Mutating a nanobody against a Marinomonas head decoration protein

The starting design was a 126-residue nanobody that sat with all three of its binding loops, the CDRs, against a patch made mostly of loops on its target, a head decoration protein from Marinomonas. Nothing was measured in a lab: every structure and outcome here was a computed prediction.

Target sequence: MTEVYQKQNIPTTAGSEPTTFANGQVTSGVTCPKLTPLALRTADSQIVVWEPAGSGGAEKALFLSAMAMDTTAGAAQKEVIKGGYFNEAAINWPDGMTAVQKAAAFAGTPISHSVVR

Starting design: QVQLVESGGGLVQAGDSLRLSCAASGRTSSYGLMGWFRQALGKEREFVAVIDLFGGRTYYTDSVKGRFTISRDNAKNTVYLQMNSLKPEDTAVYYCARAPYARVNEARNPGEYNYWGQGTQVTVSS

Residues are numbered sequentially along each chain, not by an antibody scheme, and belong to the nanobody unless marked as the target's. CDR1 lay along the target loop from N92 to T98, while CDR2 faced target T31 to P33 and target A68, D70 and T72. CDR3 also met target P94 and D95, and reached target G29 and E51. Each step made one mutation in the working design, the best design so far, and was judged against it.

The first step was A99->T in CDR3, and the variant was predicted to bind more strongly than the starting design. Both alanine and threonine only grazed target D95, but the rest of the loop changed its contacts. Y101 gained packing on target W50 and P94, V104 reached target T72, and R103 lost its salt bridge to target E51. The benefit was probably indirect, with the branched threonine adjusting how CDR3 lay. T99 was carried forward.

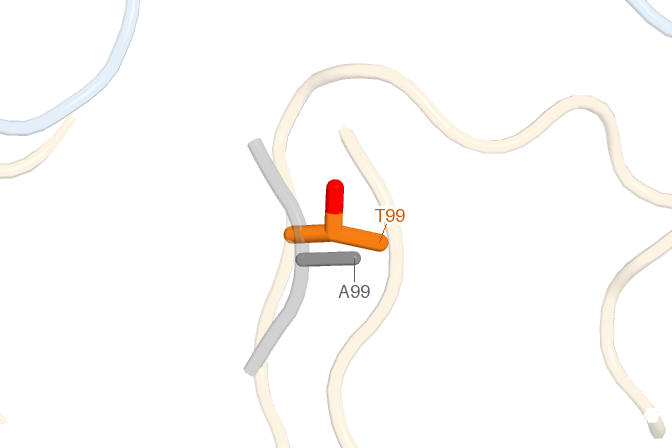
A99->T is shown with the old side chain gray and the new one orange; target residues, blue in close-ups, were too distant to be drawn. Only one of the repeated predictions is pictured each time, with dashes for its possible hydrogen bonds; the text follows the consensus of the predictions, so the two can differ.

For T28->S in CDR1, predicted affinity stayed about level. Either side chain only brushed target D95, so the lost methyl group had done little at the interface. S29 and R98 stopped packing on that aspartate without evident cost. The working design kept T28.

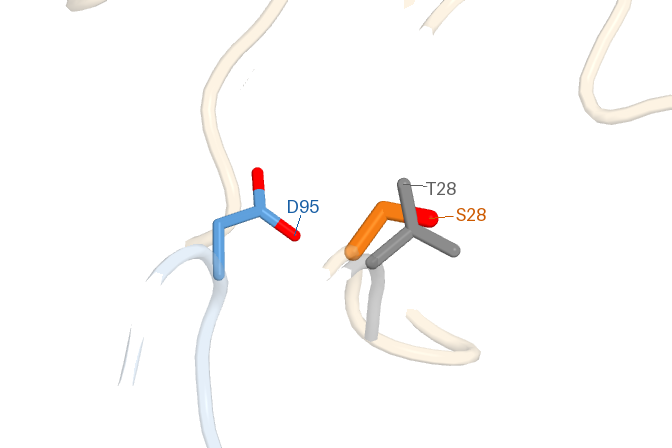
T28->S is shown beside target D95.

With P100->S in CDR3, modelled binding was higher. Serine kept proline's packing on target P94 and D95 and added a hydrogen bond to the backbone of target D95, while Y31 gained contact with target P94. Proline cannot donate a hydrogen bond, so a small residue that could was plausibly a better partner for this backbone. S100 joined the working design.

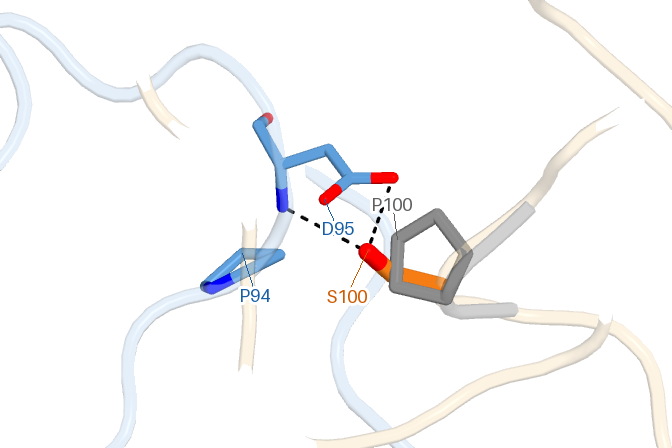
P100->S is shown with target P94 and D95.

The S30->N variant, in CDR1, was expected to bind about as strongly as the working design. Asparagine made a hydrogen bond to target N92, just as serine had. One polar group had stood in for another, and S30 remained.

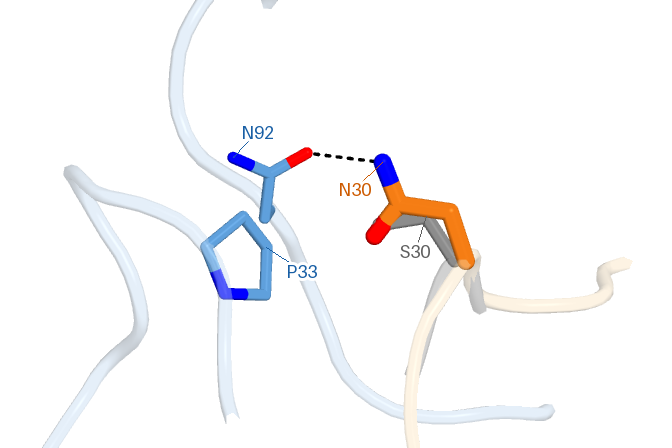
S30->N is shown near target P33 and N92.

For S100->L in CDR3, computed affinity fell sharply. Leucine still rested on target P94 and D95, but the hydrogen bond to the target backbone was gone. CDR1 suffered too, as S29 lost its packing on target D95 and Y31 its packing on target W93 and P94. The bulky, nonpolar side chain may have crowded the place where the two CDRs met the same target loop. S100 stayed.

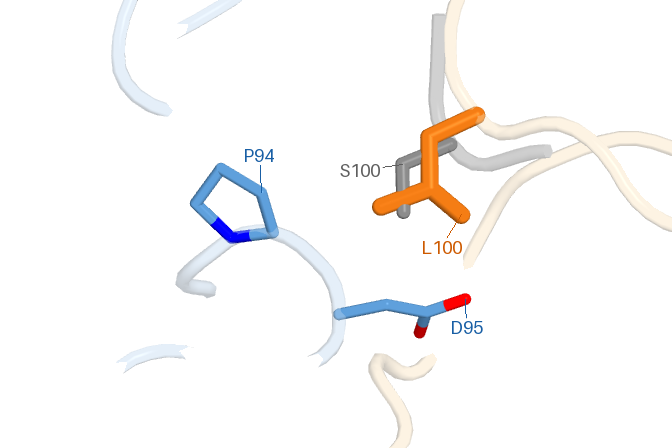
S100->L is shown against target P94 and D95.

With S30->T in CDR1, predicted binding was steady. Threonine also carries a hydroxyl, and it preserved the hydrogen bond to target N92. Its extra methyl group found no new contact, and the mutation was not kept.

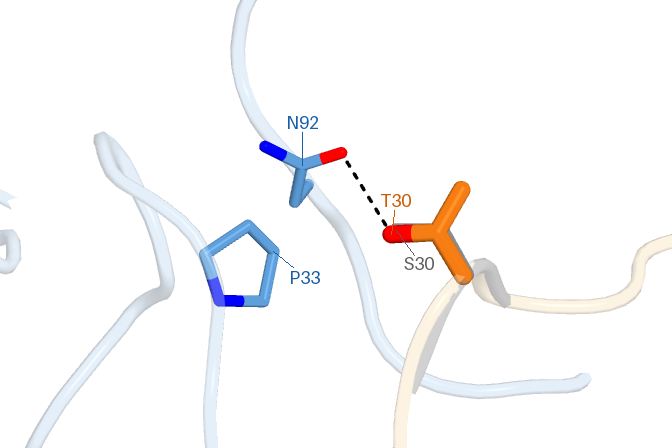
S30->T is shown with target P33 and N92.

The next step, Y31->P in CDR1, gave a variant predicted to bind far less strongly. Tyrosine had packed across target P33, T36, N92, W93 and P94 and hydrogen-bonded to the backbone of target N92. Proline reached only target P33. Nearby, S30 lost its bond to target N92 and S29 its packing on target P94 and D95. A new bond from S29 to the backbone of target W93 and a restored salt bridge from R103 to target E51 did not compensate. Beyond removing the aromatic ring, proline probably distorted the loop. Y31 was retained.

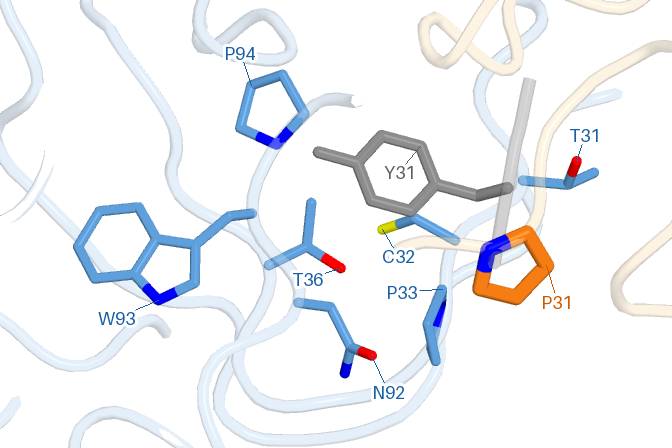
Y31->P is shown among target residues including P33, T36, N92, W93 and P94.

For R57->E in CDR2, modelled affinity stayed roughly level. Arginine had formed a salt bridge with target D70 and a hydrogen bond to target T72, whereas glutamate made no lasting contact. These losses did not explain the outcome, although surface salt bridges often contribute little because water competes for both partners. R57 remained.

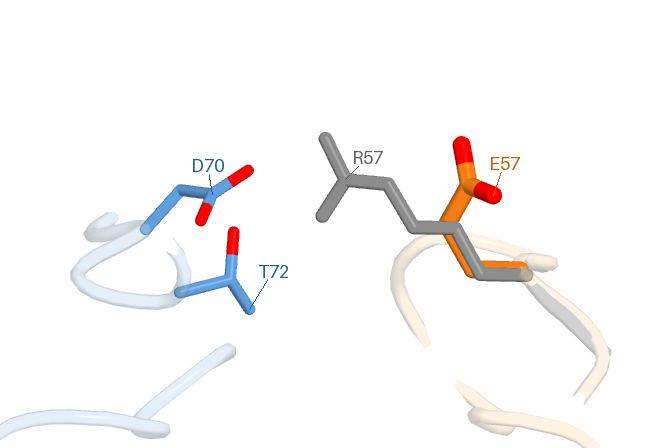
R57->E is shown with target D70 and T72.

With R57->K, computed binding was steady. Lysine kept the positive charge, the salt bridge to target D70 and the hydrogen bond to target T72. Since keeping and losing these contacts gave much the same result, they probably added little. The working design was unchanged.

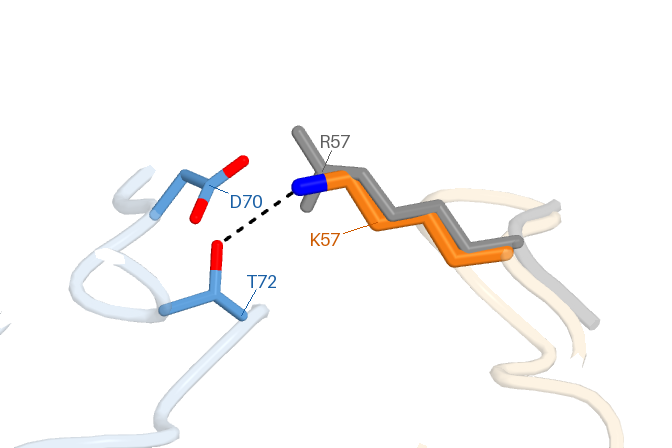
R57->K is shown beside target D70 and T72.

The S29->Q variant, in CDR1, was expected to bind much less strongly than the working design. Serine had nestled against target P94 and D95, bonding to the aspartate through both its backbone and its side chain. Glutamine kept the backbone bond, but its side chain lay on target N92, W93 and P94 and bonded to the backbone of target W93. Y31 lost contact with target P94, and R103 with target T27. The longer side chain seemed not to fit without disturbing the interface, and S29 stayed.

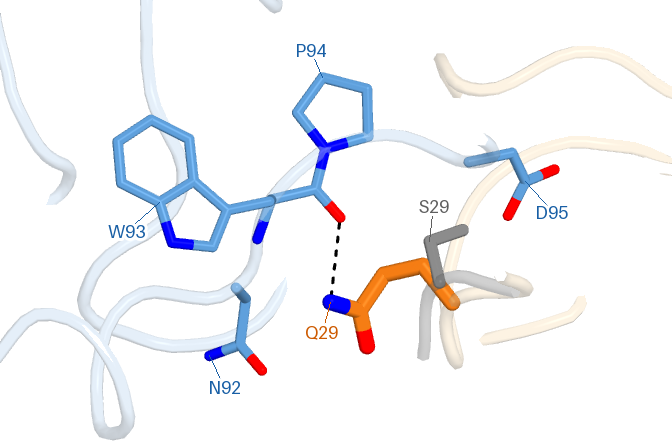
S29->Q is shown along target N92, W93, P94 and D95.

For N105->Q in CDR3, predicted affinity hardly moved. Asparagine had only skimmed target S28 and G29, while the longer glutamine hydrogen-bonded to both the backbone and the side chain of target S28. Those bonds may only have repaid the cost of ordering a flexible side chain and stripping its water. N105 was kept.

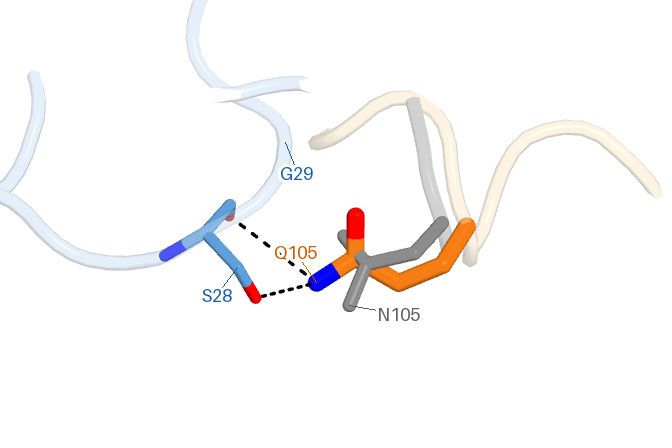
N105->Q is shown with target S28 and G29.

With G55->L in CDR2, modelled binding was higher. Glycine had made no stable contact, whereas leucine packed against target T31 and D70. Even polar residues offer carbon surface to a nonpolar side chain, and covering it likely accounted for the gain, although Y31 lost its contact with target P94. L55 entered the working design.

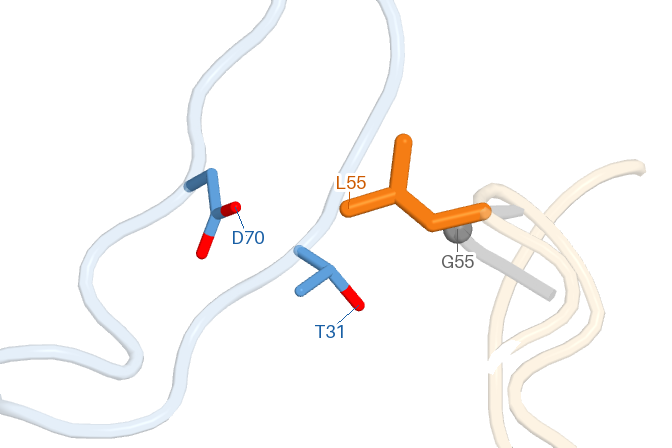
G55->L is shown beside target T31 and D70.

Next door, the F54->G variant was predicted to bind far less strongly. The phenyl ring had covered target T31, C32, P33 and A68, and glycine held none of them. No other contacts changed, which pointed to the ring's packing as a main support of CDR2. F54 stayed.

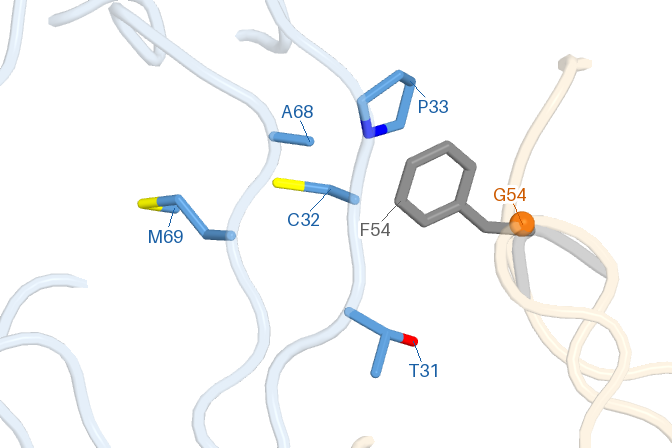
F54->G is shown with target T31, C32, P33, A68 and M69.

For R103->L in CDR3, computed affinity stayed about level. Both side chains lay against target T27 and G29. Leucine removed a positive charge close to target R41, and Y31 regained contact with target P94, yet no clear gain followed, so the repulsion had presumably been mild. R103 remained.

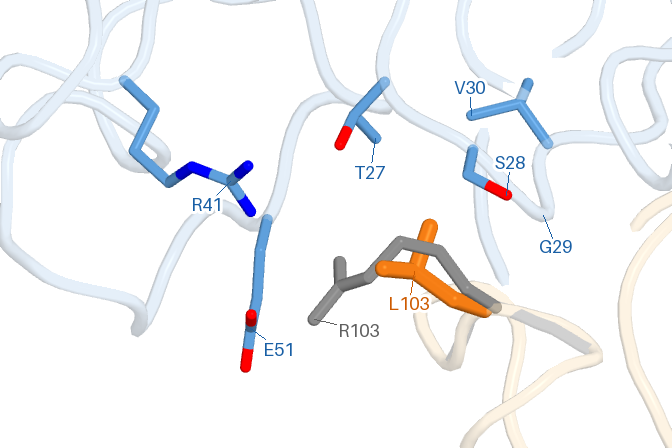
R103->L is shown among target residues including T27, G29, R41 and E51.

With S100->V in CDR3, predicted binding was lower. Valine packed on target P94 and D95 but lacked serine's hydrogen bond to the backbone there. Two more bonds to the target backbone disappeared, from R27 to target M97 and from Y31 to target N92. Proline, leucine and valine had now all fared worse than serine, consistent with a need for a small hydrogen bond donor. S100 was retained.

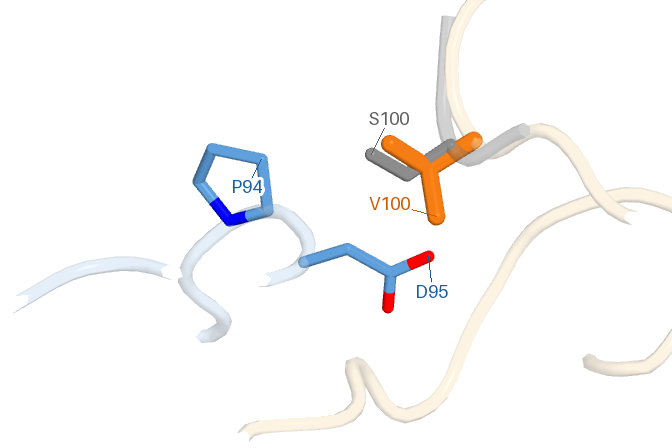
S100->V is shown beside target P94 and D95.

The S29->G variant, in CDR1, was expected to bind about as strongly as the working design. Glycine kept only the backbone hydrogen bond to target D95. Elsewhere, S100 traded its packing on that aspartate for a further hydrogen bond, Y31 touched target P94 again, and R27 lost its bond to target M97. Set beside the glutamine result, this suggested that small size mattered more at position 29 than the hydroxyl. S29 remained.

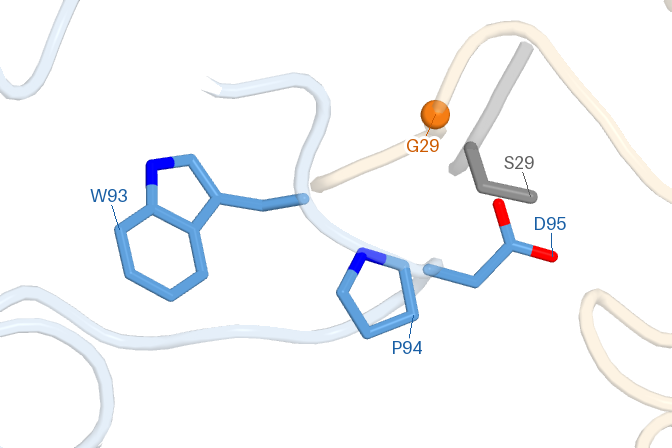
S29->G is shown with target W93, P94 and D95.

For Y31->N in CDR1, modelled affinity fell. Asparagine touched only target P33, giving up tyrosine's packing on target T36, V49, N92 and W93 and its bond to the target backbone. The neighbouring residues held their contacts this time, which suggested that the tyrosine side chain mattered in itself. Y31 was kept.

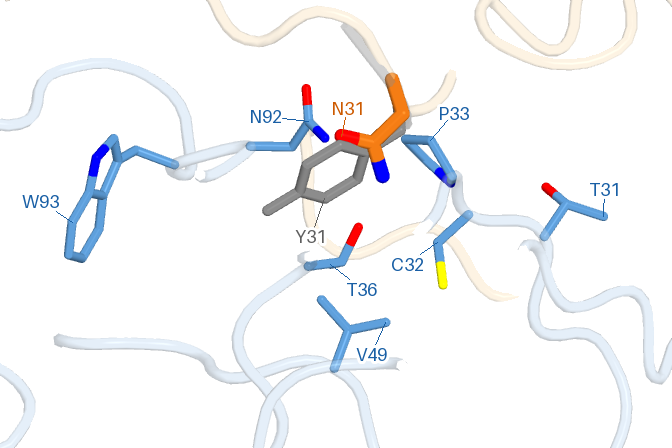
Y31->N is shown among target residues including P33, T36, V49, N92 and W93.

The best design overall carried A99->T, P100->S and G55->L. Its interface was modelled with confidence, and it was predicted to bind far more strongly than the starting design.

Final design: QVQLVESGGGLVQAGDSLRLSCAASGRTSSYGLMGWFRQALGKEREFVAVIDLFLGRTYYTDSVKGRFTISRDNAKNTVYLQMNSLKPEDTAVYYCARTSYARVNEARNPGEYNYWGQGTQVTVSS

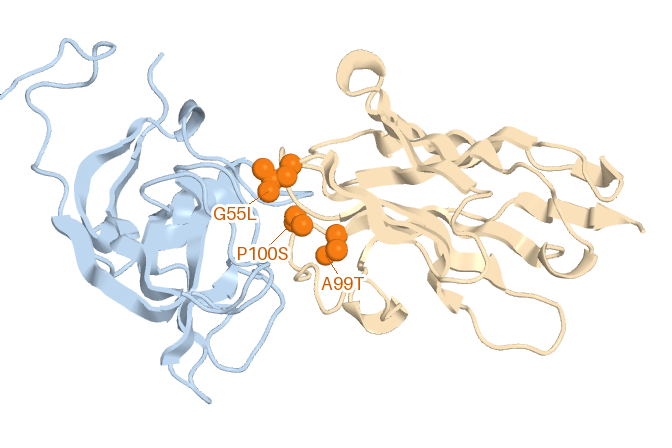
The final complex is shown with the target pale blue, the nanobody pale orange and its mutated side chains L55, T99 and S100 as orange spheres.

Taken together, the predictions favored a binder resting on two aromatic side chains, Y31 between target P33 and the target loop around W93, and F54 over target T31 to P33 and A68. A nonpolar leucine at 55 extended the second patch. Against target P94 and D95 they favored small residues: serine or glycine at 29, and at 100 a serine that could bond to the target backbone. Threonine was preferred to alanine at 99, apparently for its effect on the rest of CDR3. Positions 28, 30, 57, 103 and 105 tolerated the mutations tried, even where polar contacts were gained or lost. The changes to avoid, by these predictions, were removing either aromatic ring, putting a long side chain at 29, and placing a nonpolar one at 100.